# Editing a minibinder against an Acinetobacter immunity protein

The binder covered a mostly helical surface of the Immunity protein 30 domain-containing protein from Acinetobacter. There, several acidic side chains lay alongside a phenylalanine, a histidine and an arginine, and the 63-residue minibinder met them with its first two helices.

Target sequence: MTTHTLEQAINNLTKEIQMNHFSNVKDIDNKLAEIMAFNNYLVIRPLARLLEDNAQNDEAIFSIIHSIESFDDDVYIHEIINEFPYLVSKSPYWTTILLIRILNSDIARKCIIEKVSLTTPAIKNSILFLLQRINEEKPKCSEKIIPLMRAVNTI

Starting binder: MMDPEEINDPDIRALAYVLQPFRRLNPGARAEDYRAIIARRRERKGDWGSELIDRLERSVLAS

Here is the predicted structure of the unmutated complex.
Amino acid sequence: MTTHTLEQAINNLTKEIQMNHFSNVKDIDNKLAEIMAFNNYLVIRPLARLLEDNAQNDEAIFSIIHSIESFDDDVYIHEIINEFPYLVSKSPYWTTILLIRILNSDIARKCIIEKVSLTTPAIKNSILFLLQRINEEKPKCSEKIIPLMRAVNTI
Amino acid sequence: MMDPEEINDPDIRALAYVLQPFRRLNPGARAEDYRAIIARRRERKGDWGSELIDRLERSVLAS
Repeated sequence: MTTHTLEQAINNLTKEIQMNHFSNVKDIDNKLAEIMAFNNYLVIRPLARLLEDNAQNDEAIFSIIHSIESFDDDVYIHEIINEFPYLVSKSPYWTTILLIRILNSDIARKCIIEKVSLTTPAIKNSILFLLQRINEEKPKCSEKIIPLMRAVNTI
Repeated sequence: MMDPEEINDPDIRALAYVLQPFRRLNPGARAEDYRAIIARRRERKGDWGSELIDRLERSVLAS
């Protein structure tokens, strides 16, 4: 049971991460549980903004990733692609991982392909940047990249 | 059961740390309950983690 508002719960996690740089996995997991108990998809964007490429413990990063991915794919993908223009400059490594994980799931991959044709140029450019990184770093993803690449390039 | 601290993939280690308290708090849980928790992460991990996730799943279901 939590006595915090959602905003307060997110602020508490933010302070923990700022103080310890993802070193205290159990405390992060506890604070995430408080946030996720609200069952409010609006947490996806502020939680994604907490990712850091230089985090001390990748397990704690994956706790955040697992949390935001627990929402329905339609909602998760809508929220996360709108954040991509910000995320590609702040945490490009983890943002690339988020997109790889979307591409790995047949259902999520179809979902992002359907959504990107109607997105802004900023979102399309961020996805193109991420796809180029994936193609260079994970050549086995090539078959999964092509349909999304085509959708991004379609007007 | 696999020790999460011995798992060198932090994604799968985070999953293992979810499964331990779930087992402790749900002693009557059936195999399908464990599979549901694991399936979401398997979907996202894709082909690259399938062997290690399979080992974790077998370990959890064997006890």

All structures and outcomes here were predicted by computer, and none was checked in the laboratory. Each step edited the parent, meaning the best design so far, and was compared with it. Edited residues are always the binder's, and their contact partners the target's.

## Step 1: tyrosine 17 to phenylalanine

Tyr17, in helix 1, rested against the target's Glu59. Removing its hydroxyl left predicted binding about the same, and the parent stayed. Phenylalanine kept the contact, suggesting that the hydroxyl added little.

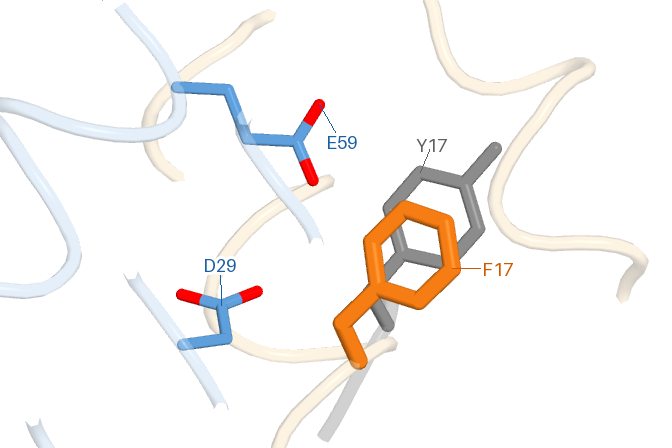
Tyrosine 17 to phenylalanine, with the old side chain gray, the new one orange, and target Asp29 and Glu59 blue. Each close-up shows one of several predicted models, with close polar atoms joined by dashes; the text counts only contacts that most of the models share.

## Step 2: arginine 13 to lysine, glutamate 43 to asparagine, glycine 46 to serine

Arg13 in helix 1 formed a salt bridge with Glu59. Glu43 in helix 2 hydrogen-bonded to Ser105, and the loop residue Gly46 grazed Asn104. The variant ranked far lower. It had no reliable placement on the target, and the three effects could not be separated.

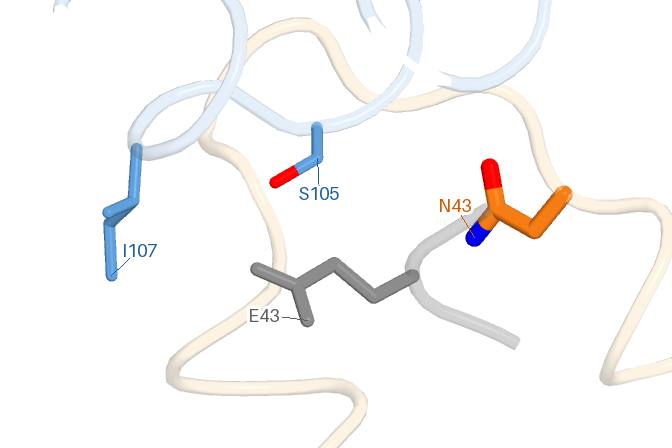
Glutamate 43 to asparagine, overlaid on the parent's pose, with target Ser105 and Ile107.

## Step 3: arginine 40 to lysine

From helix 2, Arg40 paired with Asp73 and hydrogen-bonded to the backbone of Glu69 and Phe71. Computed binding went up with lysine, and this variant became the parent. Lys40 kept the positive charge and the same interactions, so the contacts did not explain the gain.

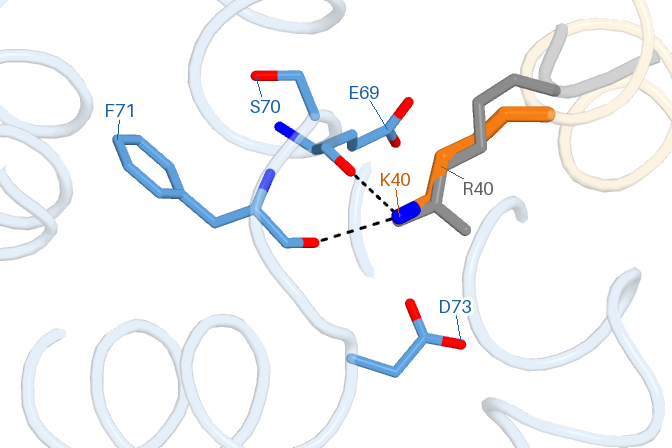
Arginine 40 to lysine, with target Glu69, Phe71 and Asp73.

## Step 4: proline 10 to phenylalanine

Pro10, in helix 1, nestled against Asp58, Glu59 and Phe62. Predicted binding was much weaker after the edit, with no dependable bound structure. The large aromatic ring may not have fitted where compact proline did.

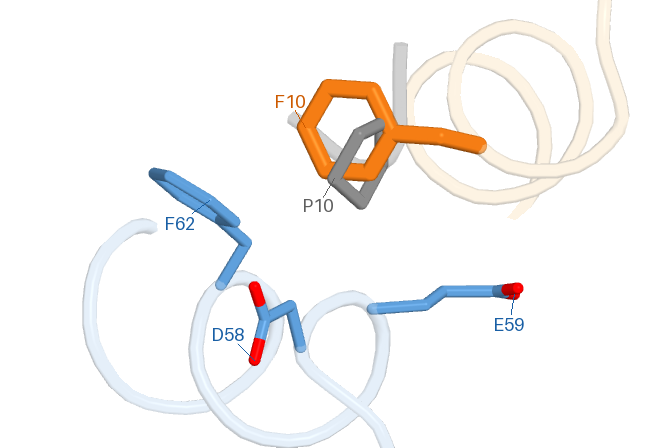
Proline 10 to phenylalanine, overlaid on the parent's pose, with target Asp58, Glu59 and Phe62.

## Step 5: arginine 44 to lysine

Arg44, in helix 2, made salt bridges with Glu69 and Asp73, lay against Arg101, and hydrogen-bonded through its backbone to Asn104. Lysine scored far below the parent and left the binder's position uncertain. Charge alone seemed insufficient, perhaps because arginine's broad guanidinium group can span partners that a single amine cannot.

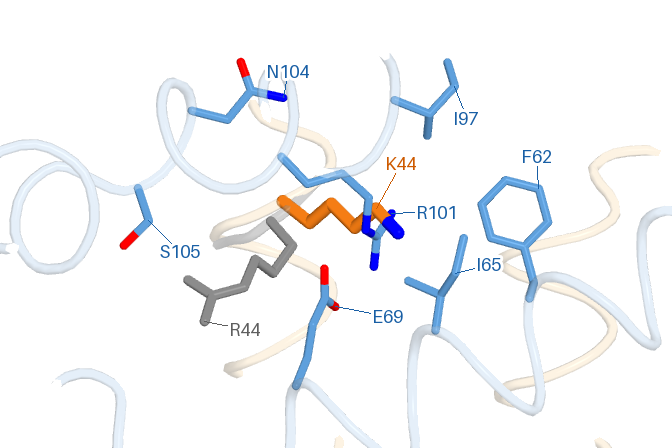
Arginine 44 to lysine, overlaid on the parent's pose, with target Glu69, Arg101 and Asn104.

## Step 6: alanine 14 to tyrosine, glutamate 43 to glutamine

Ala14 in helix 1 touched Phe62, while Glu43 bonded to Ser105 near the like-charged Asp73. Computed binding fell sharply, and no clear complex emerged. Crowding by tyrosine was a plausible cause, though neither edit was tried alone.

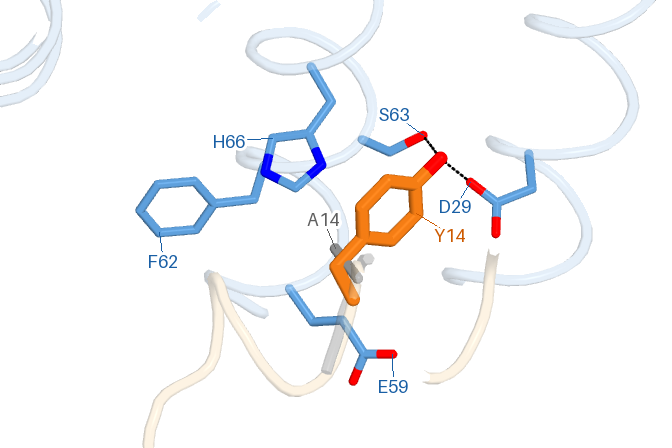
Alanine 14 to tyrosine, with target Glu59, Phe62, Ser63 and His66.

## Step 7: arginine 41 to glutamine, arginine 44 to alanine

Arg41, in helix 2, leaned on His66, and Arg44 bridged Glu69 and Asp73. This pair ranked far lower, without a convincing docking. Alanine cannot form salt bridges, which probably contributed.

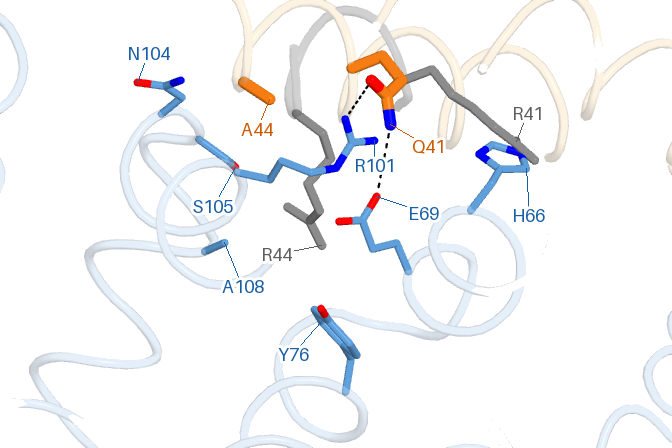
Arginine 41 to glutamine and arginine 44 to alanine, with target His66, Glu69 and Arg101.

## Step 8: aspartate 11 to tryptophan

Asp11, in helix 1, touched Phe62, hydrogen-bonded to His66 and paired with Arg101. With tryptophan, predicted binding was far weaker and the binding mode unresolved. Lost charge, added bulk or both could have been responsible.

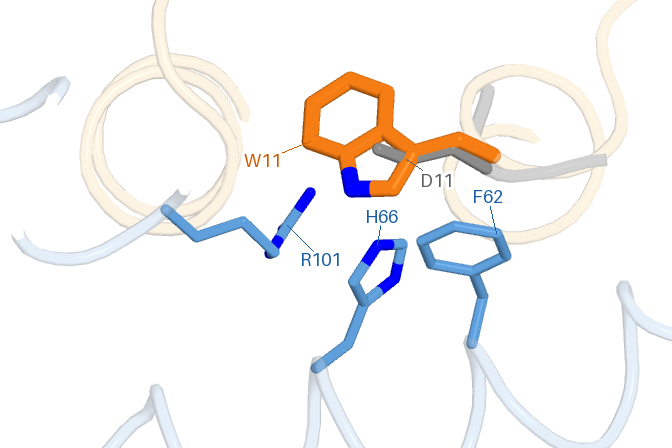
Aspartate 11 to tryptophan, overlaid on the parent's pose, with target Phe62, His66 and Arg101.

## Step 9: arginine 41 to valine, tryptophan 48 to threonine

Arg41 lay against His66, whereas Trp48, in a loop, only brushed Lys138 and Lys140. Together the edits scored far below the parent. With no trustworthy structure, the cause remained open.

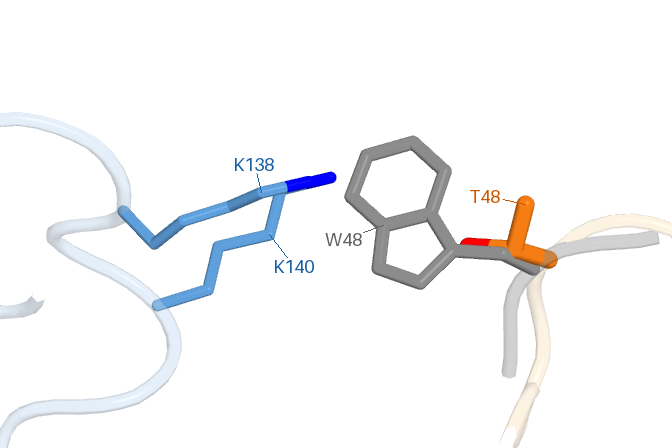
Tryptophan 48 to threonine, overlaid on the parent's pose, with target Lys138 and Lys140.

## Step 10: arginine 13 to leucine

Arg13 both packed against Glu59 and balanced its charge. Leucine sent computed binding steeply down, and the binder could not be placed reliably. The likely cost was the salt bridge, which a hydrocarbon side chain cannot make.

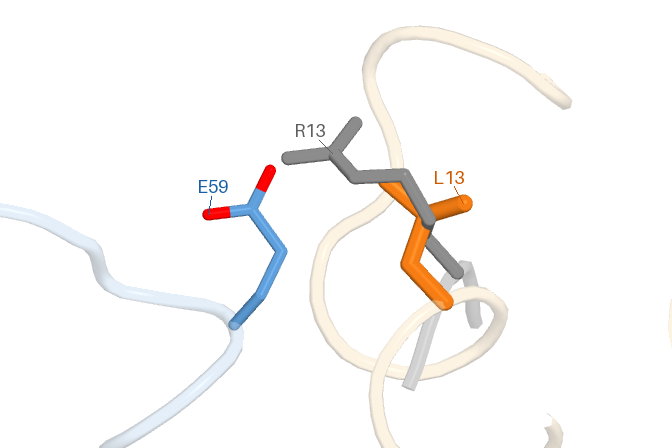
Arginine 13 to leucine, with target Glu59.

## Step 11: aspartate 11 to leucine

This edit put a nonpolar side chain where Asp11 met Phe62, His66 and Arg101. It ranked far lower and gave no settled arrangement. Since leucine is much smaller than tryptophan, lost polar interactions seemed to explain both results better than bulk.

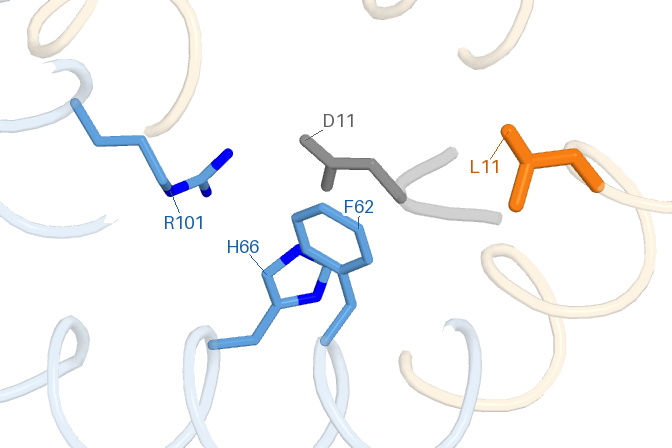
Aspartate 11 to leucine, overlaid on the parent's pose, with target Phe62, His66 and Arg101.

## Step 12: glutamate 43 to phenylalanine

Glu43 sat near the negative Asp73 while hydrogen-bonding to Ser105. Predicted binding became much weaker, with no credible interface. Losing the hydrogen bond or adding a bulky ring may have outweighed any relief from repulsion.

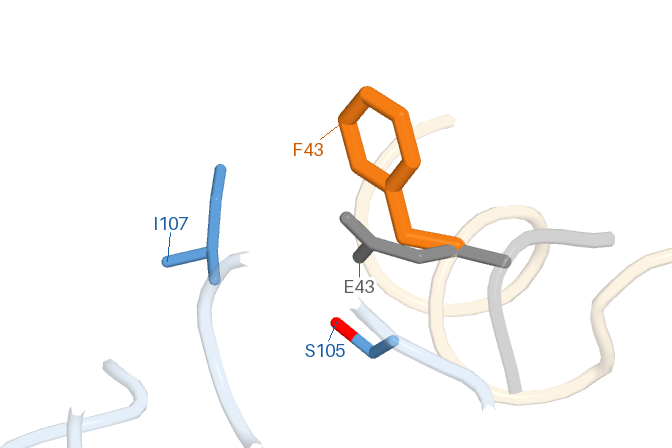
Glutamate 43 to phenylalanine, with target Ser105 and Ile107.

## Step 13: aspartate 11 to threonine, arginine 41 to asparagine, arginine 44 to histidine

Asp11 paired with Arg101, Arg41 touched His66, and Arg44 engaged Glu69 and Asp73. The variant scored far below the parent, its placement in doubt. That agreed with earlier losses at binder positions 11 and 44, without singling out either.

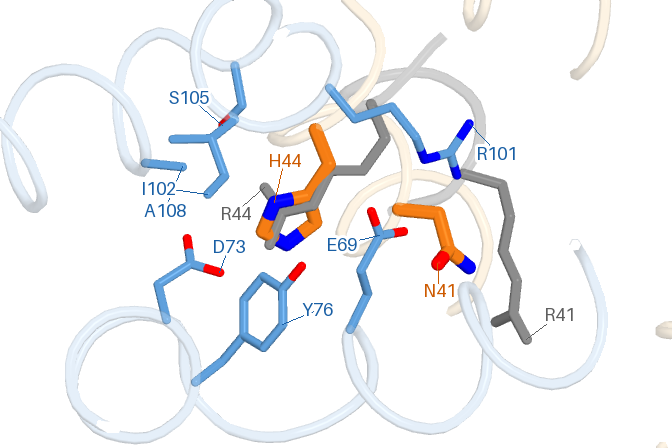
Arginine 44 to histidine and arginine 41 to asparagine, overlaid on the parent's pose, with target Glu69, Asp73 and Arg101.

## Step 14: proline 21 to leucine, arginine 41 to valine

Pro21, in helix 1, had no lasting target contact, and Arg41 rested on His66. Predicted binding was far stronger, and both edits were carried forward. Leu21 reached Asp29, Val41 still touched His66, and the binder's Ala14 gained a contact with Glu59.

Proline lacks the backbone amide hydrogen that helices use for bonding, so replacing it may have steadied helix 1. Valine had also appeared in the unfavorable step 9, which hinted at a role for leucine, but no variant isolated either edit.

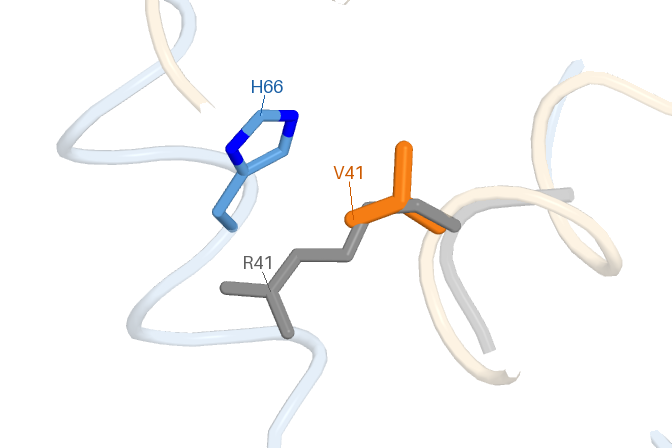
Arginine 41 to valine, with target His66.

## Step 15: valine 18 to arginine, tryptophan 48 to glutamate, serine 50 to proline

Neither Val18 in helix 1 nor Ser50 in helix 3 consistently touched the target, and Trp48 skimmed Lys138. The combination ranked higher and became the parent. Arg18 lay against His66 and hydrogen-bonded to Ser67, Glu48 formed a salt bridge with Lys138, and Pro50 found no regular partner. The binder's Lys45 lost its backbone hydrogen bond to Asn104. The new polar contacts may jointly have outweighed that loss.

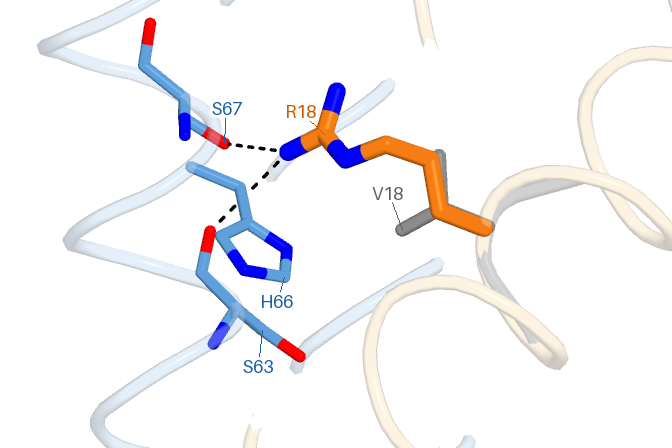
Valine 18 to arginine, with target Ser63, His66 and Ser67.

## Step 16: arginine 18 to threonine, arginine 44 to aspartate

Arg18 contacted His66 and Ser67, and Arg44 still bridged Glu69 and Asp73. Computed binding dropped a long way, leaving no well-defined complex. Aspartate probably repelled those acidic partners, although the shorter threonine could also have contributed.

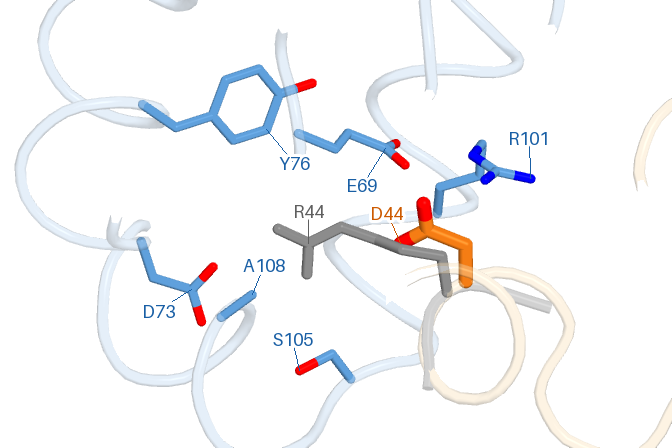
Arginine 44 to aspartate, overlaid on the parent's pose, with target Glu69, Asp73 and Arg101.

## Step 17: tyrosine 17 to asparagine

Tyr17 still lay against Glu59. Asparagine ranked about level with the parent and was not kept. It hydrogen-bonded to Glu59, apparently an even trade for the ring's packing.

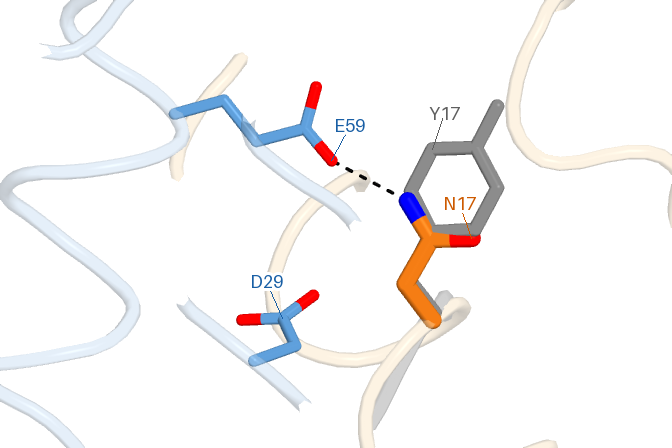
Tyrosine 17 to asparagine, with target Asp29 and Glu59.

## Step 18: tyrosine 17 to lysine

Here a positive side chain replaced the ring beside Glu59. Predicted binding was essentially unchanged, so tyrosine stayed. Lys17 kept the packing and added a salt bridge, perhaps of little value because the binder's Arg13 already paired with Glu59.

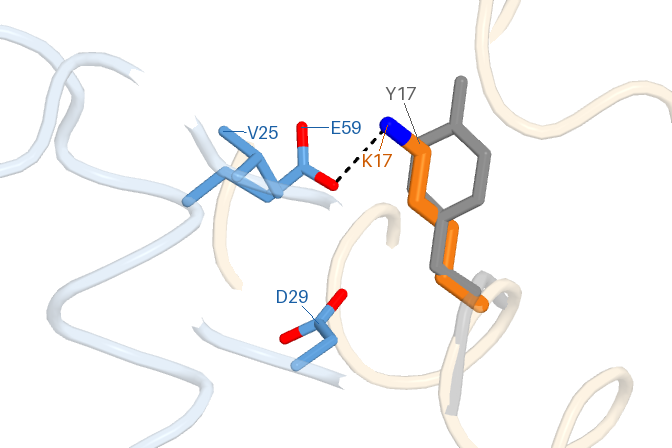
Tyrosine 17 to lysine, with target Val25, Asp29 and Glu59.

## What the predictions favored

The best design came from step 15 and ranked far higher than the start. It carried Arg18, Leu21, Lys40, Val41, Glu48 and Pro50.

Final binder: MMDPEEINDPDIRALAYRLQLFRRLNPGARAEDYRAIIAKVRERKGDEGPELIDRLERSVLAS

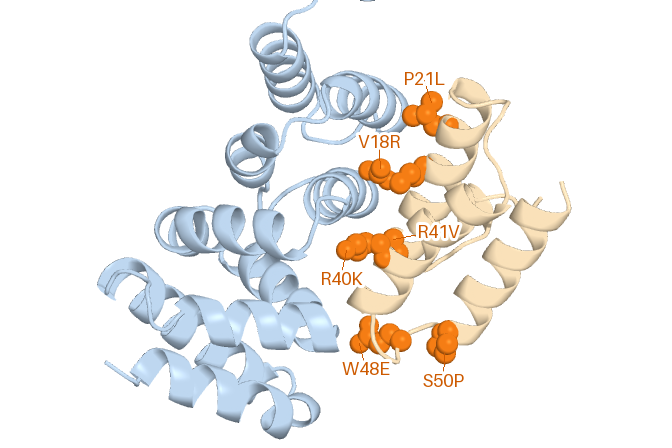
The final complex, with the target pale blue, the binder pale orange and the changed side chains as orange spheres.

The predictions favored a binder that matched the target's charges: Asp11 facing the target's Arg101, Arg13 facing its Glu59, and Arg44 spanning its Glu69 and Asp73. Side-chain identity mattered too, since lysine was preferred at binder position 40 and arginine at 44. Compact Pro10 and Ala14 suited the surface around the target's Phe62, although position 14 was only edited in a pair.

Around this core, the models favored the binder's Leu21 together with Val41, and Arg18 together with Glu48 and Pro50. These groups added contacts with the target's Asp29, Ser67 and Lys138. Binder position 17 accepted aromatic, polar and positive side chains alike.

The predictions argued against nonpolar residues at binder positions 11 and 13, bulky rings at 10, 43 and possibly 14, and giving up arginine at 44, even for another positive charge.